# Shaping a minibinder against a BFN domain

Let's begin with the surface the binder is to cover: a group of β-strands, bordered by loops and parts of helices. It belongs to our target, a BFN domain-containing protein from Bacillota.

Here is the target sequence: MVKMKVKVVGIDQNSMMPVVVITDAEEKGFIPILIGPAEAQAISIQMEGMKPPRPITHDLLKTMLDTLNTKVDRVVISDLKDETYFAKIYVKSRDGEMEVDARPSDAIALALRSDSPIYISEEVAAKALIANKPIDDDEMEAFRKFLEGLTPDDFERNLKG

And here is the starting minibinder, 82 residues long: MRLLRDVLLEMIREGELDAAAAFAISILKVSSPDGAAERIASALRELEKPDREEALRVFKRGYAERGPFHELIYFRFKRRVQ

This is the structural model for those sequences.
């Protein structure tokens, strides 16, 4: 498991979509995850220390767990399948540990409210975090399509800088 | 919420150039190559020339190490700042 922290919740200027970016303690690698507006707000509220006048959904979720005497032990971004990230929330109650499948956005929003650690699996770290990973088939296809959109003169100018 | 380009610029201004390069590379996953290049270029244009040249040197190393697709992205944003 690699321990992670939230670097930022931001807007991608090109798509105008909200993104949560998580990173390791040394900020050597970053994982951007596209998220919905409501989930982005929930994370941003917590990171900025804002206190809404009424609890939002993720505050209520935390309160429900507290009421059931259940603690969030940790959250793990456990898989990356078909460019979709999957997360698990590990909770501890009197009856032991349980895991709950979740979107990374919701898991992160809950972890921040409960001061619980956020991890990624070794598999996700290998796929997403390694700085010198080989170019994969999807990236090569995107590059090939990019080249098909250039004339020979455009390609030479781009490479010569 | 902040634009990712503004976060990148802040990281560069704080001297965290290796982290900034990794951050810039990561945003390719959520942006088109041209969108990523323009976002990086707009941040670099805010720097004084010596700082911009140093950031470009570090970024060239980081992108080139990842392969020809990433190196092409580097040249696209370099051209936008020159």
């Amino acid at each position: 498991m690699v321990k992670m922290k939230v670097k930022v919740v931001g807007i991608d200027q090109n798509s105008m979509m909200p993104v949560v970016v998580i990173t390791d303690a040394e900020e050597k690698g970053f994982i951007p995850i596209l998220i919905g507006p409501a989930e982005a707000q929930a994370i941003s509220i917590q990171m900025e220390g804002m206190k809404p006048p009424r609890p939002i959904t993720h505050d209520l979720l935390k309160t429900m767990l507290d009421t059931l005497n259940t603690k969030v032990d940790r959250v793990v971004i456990s898989d990356l399948k078909d460019e979709t990230y999957f997360a698990k929330i590990y909770v501890k109650s009197r009856d032991g540990e349980m895991e709950v499948d979740a979107r990374p956005s919701d898991a992160i929003a809950l972890a921040l409210r409960s001061d619980s650690p956020i991890y990624i699996s070794e598999e996700v770290a290998a796929k997403a975090l390694i700085a010198n990973k080989p170019i994969d088939d999807d990236e090569m296809e995107a590059f090939r399509k990019f080249l098909e959109g250039l004339t020979p003169d455009d390609f030479e100018r781009n490479l010569k800088g | 919420m902040r634009l990712l380009r503004d976060v990148l610029l802040e990281m560069i201004r704080e001297g965290e150039l290796d982290a900034a390069a990794a951050f810039a590379i990561s945003i390719l996953k959520v942006s088109s190559p041209d969108g990523a290049a323009e976002r990086i270029a707009s941040a670099l244009r805010e720097l004084e020339k010596p700082d911009r040249e140093e950031a470009l040197r570090v970024f060239k190393r980081g992108y080139a190490e990842r392969g020809p697709f990433h190196e092409l992205i580097y040249f696209r944003f370099k051209r936008r700042v020159q």

Every structure and binding effect here is a computed estimate, which only experiments could confirm. At each step a script mutates the running best binder. At first that is the starting design, which has no reliable placement on the target.

## 1. G35E/F75R

We start with G35 in binder helix 3 and F75 in helix 5, neither with a known partner. Predicted binding is essentially unchanged. The two new charges leave the placement uncertain, and we keep the starting design.

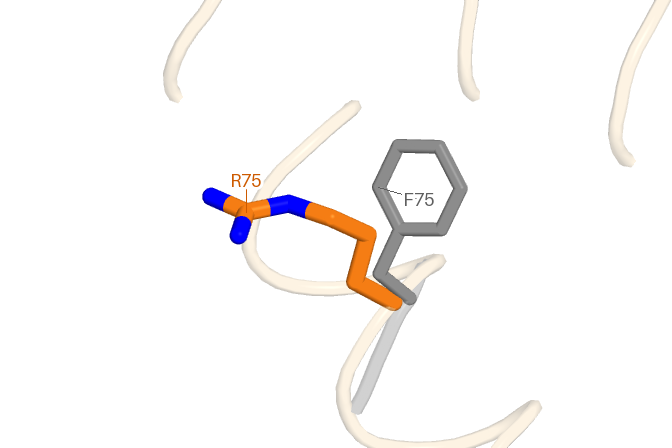
F75R, with no target residue near enough to draw; close-ups show old side chains in gray, new ones in orange and target residues in blue. Dashes in these pictures mark polar contacts in a single prediction; some don't hold up in repeat predictions, and the text doesn't count them.

## 2. A22W/R79L

Next, A22 in helix 2 becomes a large aromatic, and R79 in helix 5 loses its charge. Neither has defined contacts beforehand. The score barely moves. W22 now lies against target F30, while L79 finds no lasting partner. That aromatic pairing is plausible, but apparently insufficient, and neither mutation stays.

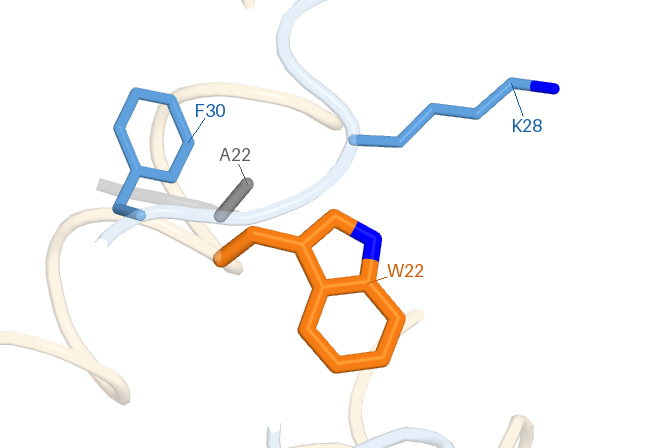
A22W beside target K28 and F30.

## 3. V30T/S31G

V30 ends binder helix 2 and S31 follows in a loop, both without assigned partners. Adding polarity and flexibility here leaves predicted binding about the same. The binder remains unplaced, so we move on without them.

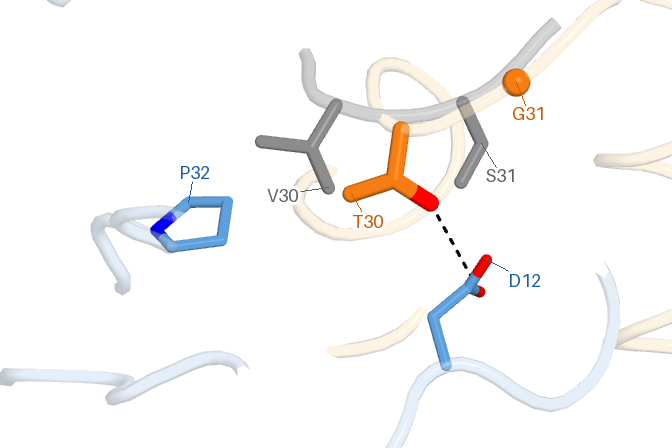
V30T/S31G with target D12 and P32.

## 4. L4W/A19Y/R66I

Now we put aromatics into helices 1 and 2 and remove a charge from helix 4, at positions whose contacts are unknown. The variant is inferior to the start by the score. With no trustworthy complex, we cannot say why.

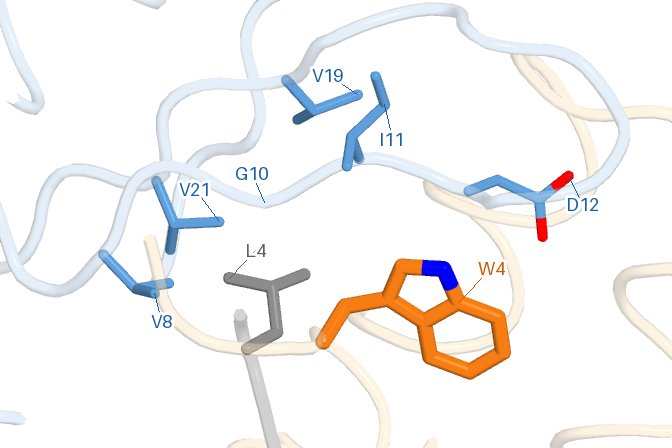
L4W among target V8, G10, I11, D12, V19 and V21.

## 5. F23H/F75A/R79K

This step replaces phenylalanines in helices 2 and 5 and swaps one positive residue for another, again with no established contacts. Predicted binding is reduced. Losing hydrophobic surface may matter, but the variant has no settled position to support that idea.

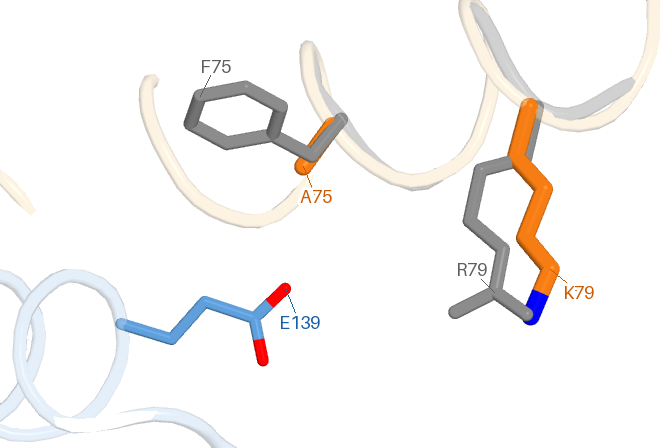
R79K and F75A, shown with target E139.

## 6. L4H/R5T/A19E

L4 and R5 sit in binder helix 1 and A19 in helix 2, their partners undetermined. By the score, the replacements are inferior. Placement stays uncertain. Positions 4 and 19 also change together in step 4, so we cannot separate their effects.

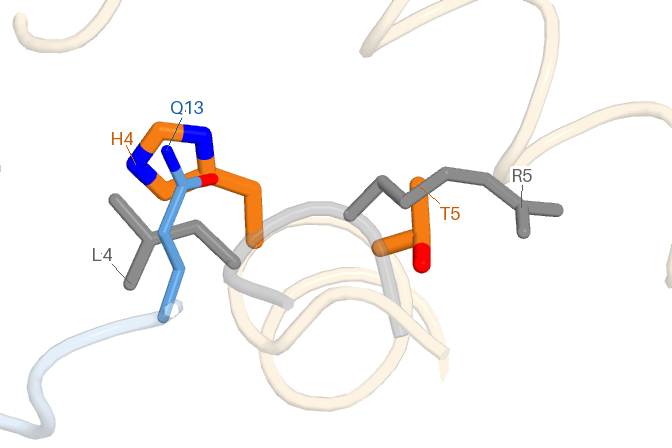
L4H and R5T, shown with target Q13.

## 7. V30K/H70K

What about lysines in helices 2 and 5, replacing residues with no known contacts? Predicted binding is about level. No dependable interface emerges, and the start remains the running best.

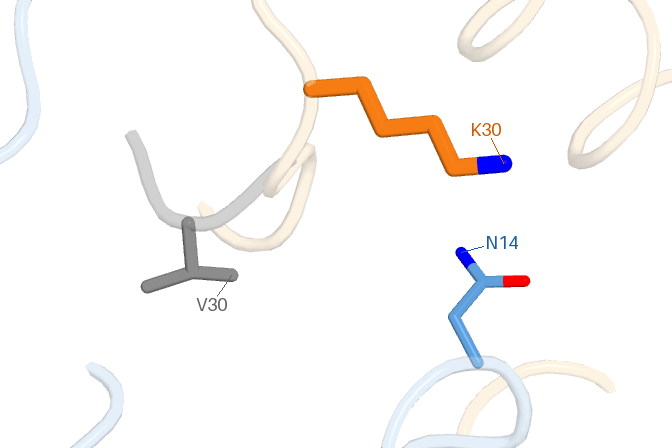
V30K with target N14.

## 8. A22G/E65R/F75R

Here we trim helix 2's A22 to glycine and put arginines into helices 4 and 5, still without contacts to guide us. The result is roughly a tie. The extra positive charge does not settle the binder, and nothing is kept.

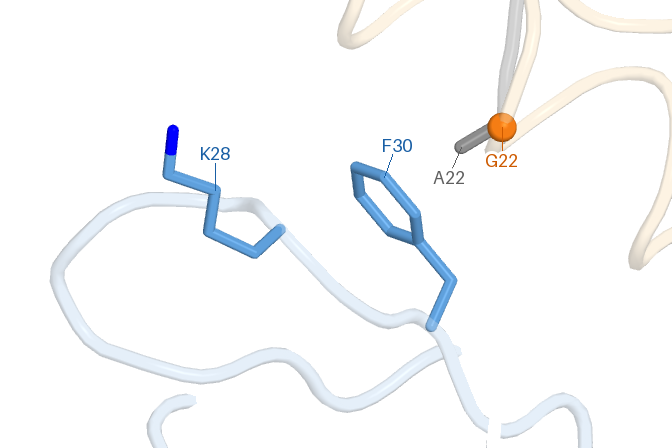
A22G beside target K28 and F30.

## 9. L4G/R66K/F75Y

Binder L4 loses its side chain, alongside milder swaps in helices 4 and 5; none has an identified partner. Predicted binding is reduced, and the variant stays unplaced. Every variant replacing L4 has lost ground, which hints that leucine matters, although it never changes alone.

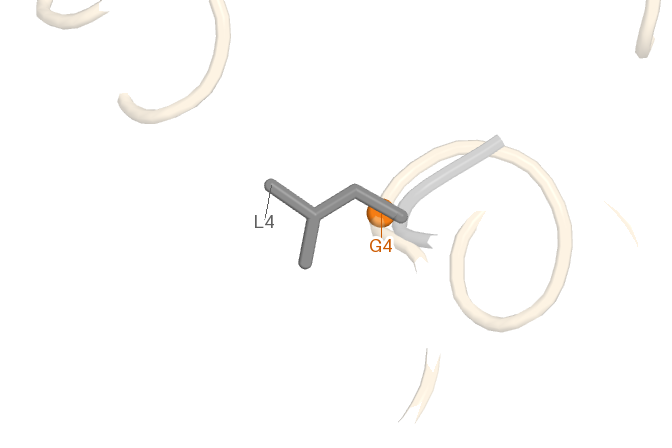
L4G, with no target residue within drawing distance.

## 10. M11D/F23S

Two hydrophobic residues in helices 1 and 2, their contacts unresolved, become small and polar. This design is inferior by the score. It offers no reliable interface either, but as in step 5, the missing phenylalanine ring is a possible cause.

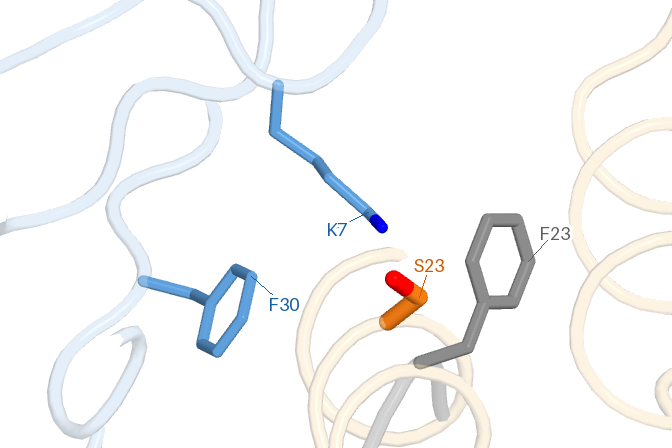
F23S with target K7 and F30.

## 11. F69P/R79H

Still working from the start, we change two helix 5 residues with no assigned partners. Predicted binding is improved, and this becomes the running best. The binder now has a defined position: P69 grazes target I135 and M140, while H79 makes no persistent contact. Such light contacts hardly explain the gain, so the effect may be indirect.

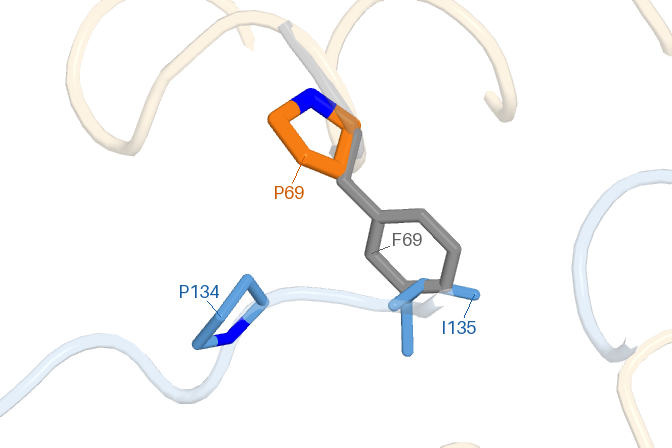
F69P beside target P134 and I135.

## 12. R39Q/P69Y/F75R

In the running best, helix 3's R39 forms a salt bridge with target D12, P69 grazes target I135 and M140, and F75 has no stable partner. With these mutations, predicted binding is greatly improved, and we carry all three forward.

Q39 hydrogen-bonds to target D12 and rests against Q13. Y69 only brushes target I135 and E139, and R75 has no regular contact. The binder shifts, so its S31 gains a hydrogen bond to target N14 and its P33 leaves target E139. Glutamine's neutral amide may suit this polar patch, but no mutation earns the credit alone.

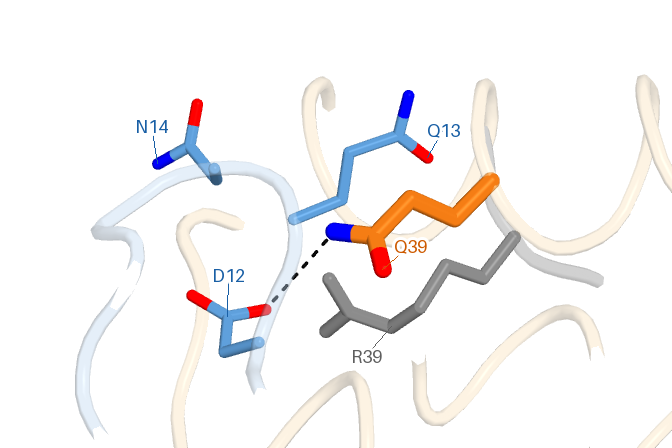
R39Q with target D12, Q13 and N14.

## 13. L3Y/P33L

L3, in the binder's opening loop, lies against target I11 and Q13; P33 in helix 3 now lacks a partner. Predicted binding is effectively unchanged, so neither mutation stays. Y3 additionally reaches target M16 and L33 stays unengaged, while binder L4 loses its packing against target I11 and D12. Gain and loss may cancel.

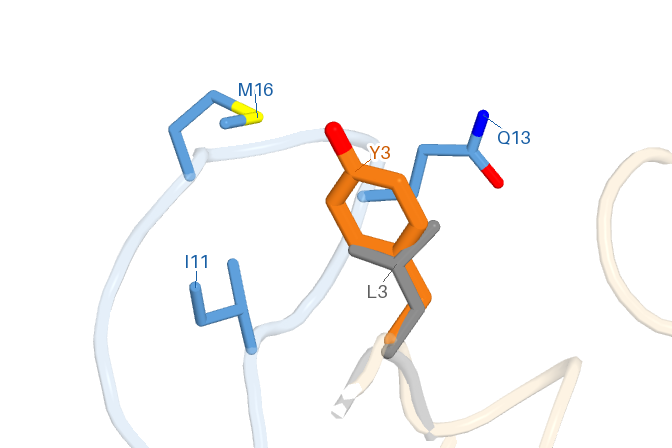
L3Y with target I11, Q13 and M16.

## 14. I27R/K29Q

Both positions lie in helix 2. I27 skims target D12, while K29 leans on target P32 and hydrogen-bonds to the backbone of target A128. Predicted binding is sharply reduced, and the binder can no longer be placed reliably. Arginine may be hard to accommodate near the hydrophobic strands, or losing lysine's reach may remove an anchor.

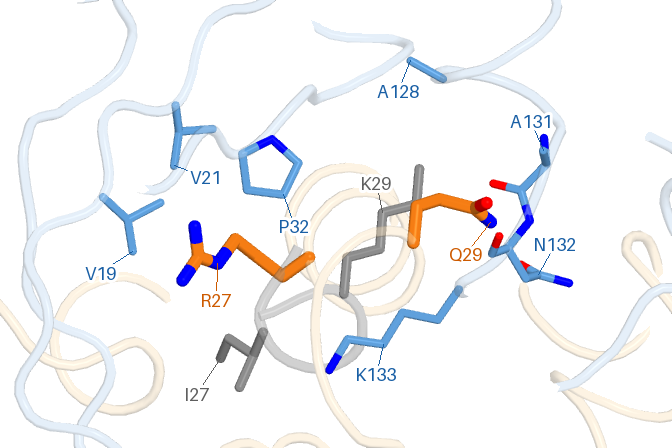
I27R/K29Q amid target V19, V21, P32, A128 and K133.

## 15. A22P/I27V

Staying in helix 2, A22 sits against target F30 and I27 lightly meets target D12. The variant is far inferior by the score. P22 keeps the contact with target F30, and V27 meets target V21. But the binder shifts: its S26 moves from target P32 to F30, its S31 packs against target N14, and its K29 loses target P32 and A128. Proline, lacking a backbone NH, may distort the helix.

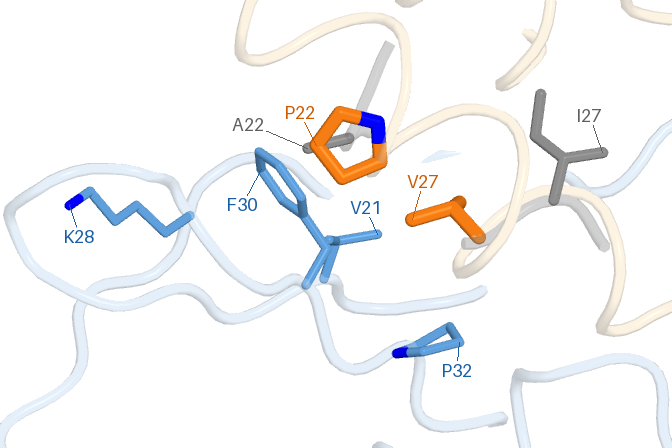
A22P/I27V with target V21, K28, F30 and P32.

## 16. M11F/K29Q/R66Y

M11 in helix 1 touches target K7, K29 holds target P32 and A128, and helix 4's R66 has no consistent partner. Predicted binding is reduced.

F11 contacts target K7 and F30, and Y66 brushes target K133. The binder moves, making new contacts with target L150, F155 and E156. Q29 keeps target P32 but loses the bond to A128, and that loss may outweigh the additions.

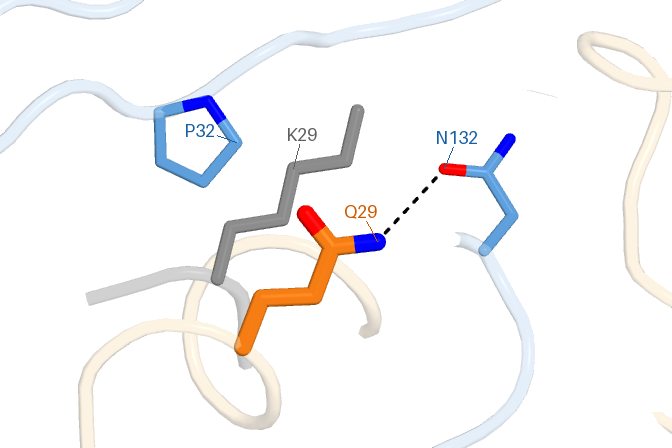
K29Q beside target P32 and N132.

## 17. M11R/Q39K/R66W

We replace M11, which touches target K7; Q39, which engages target D12 and Q13; and the unengaged R66. By the score, this is greatly inferior, and no credible placement survives. R11 may be repelled by target K7, and lysine, like the earlier arginine, may fit position 39 less well than glutamine.

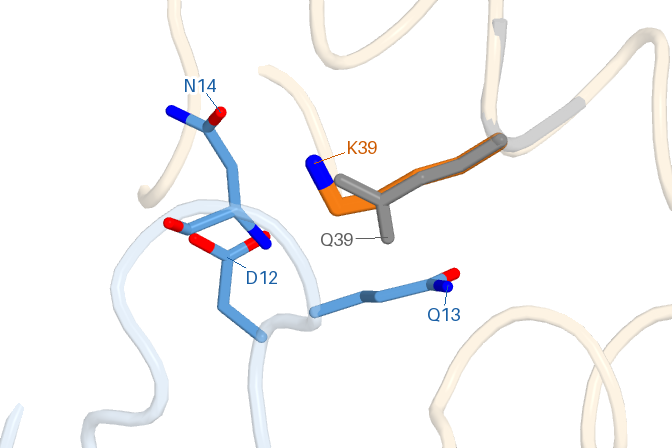
Q39K with target D12, Q13 and N14.

## 18. A19M/E65I

Helix 2's A19 just reaches target E27 and F30, while helix 4's E65 has no lasting contact. Predicted binding is about unchanged, and the running best stands. M19 presses more fully against both target residues, and I65 stays free. Meanwhile binder L4, V7 and M11 lose packing against target D12, V8 and K7, respectively, which probably offsets the gain.

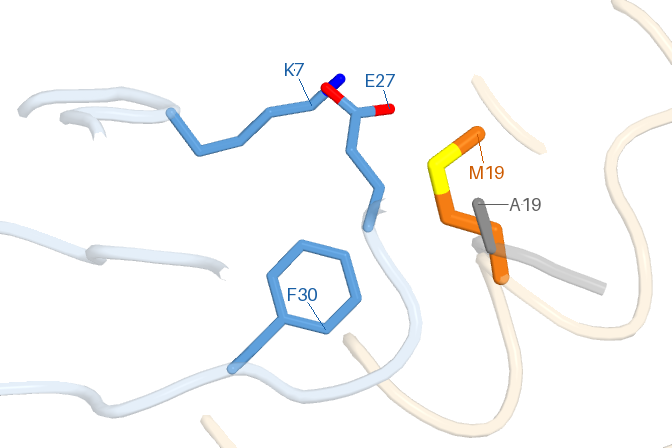
A19M with target K7, E27 and F30.

## What this target wants

The overall best comes from step 12. It carries R39Q/F69Y/F75R/R79H, is far superior to the start by the score, and has a confidently predicted interface.

Its sequence is: MRLLRDVLLEMIREGELDAAAAFAISILKVSSPDGAAEQIASALRELEKPDREEALRVFKRGYAERGPYHELIYRRFKHRVQ

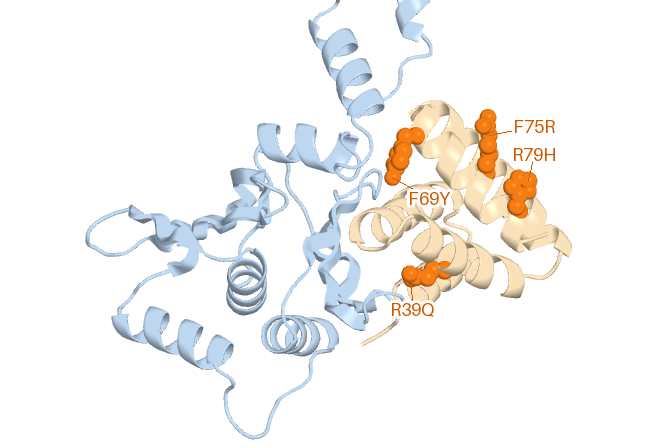
The final complex, with the target pale blue, the binder pale orange and side chains that differ from the start as orange spheres.

The predictions favor hydrophobic side chains over the target's strands. Binder R2 and L4 form backbone hydrogen bonds with target I11, with binder M1 and L3 packing alongside and L4 covering target G10 through D12 and V19. Binder V7 and M11 meet target V8 and K7. Helix 2 supplies a small A22 against target F30, an aromatic F23 against target V8, V21 and F30, and a compact V30 against target V19, P32 and L34.

Around that patch, they favor well-placed hydrogen bonds: a long lysine at binder position 29 for the backbone of target A128, and neutral, polar S31 and Q39 for the target's D12 to N14 stretch.

Because mutations always come in groups, these preferences are inferences. With that caution, the predictions argue against replacing binder L4, F23 or K29, putting proline within helix 2, or placing positive charge at binder positions 11, 27 or 39. They also give no reward for bulkier side chains that gain contacts while existing ones slip away.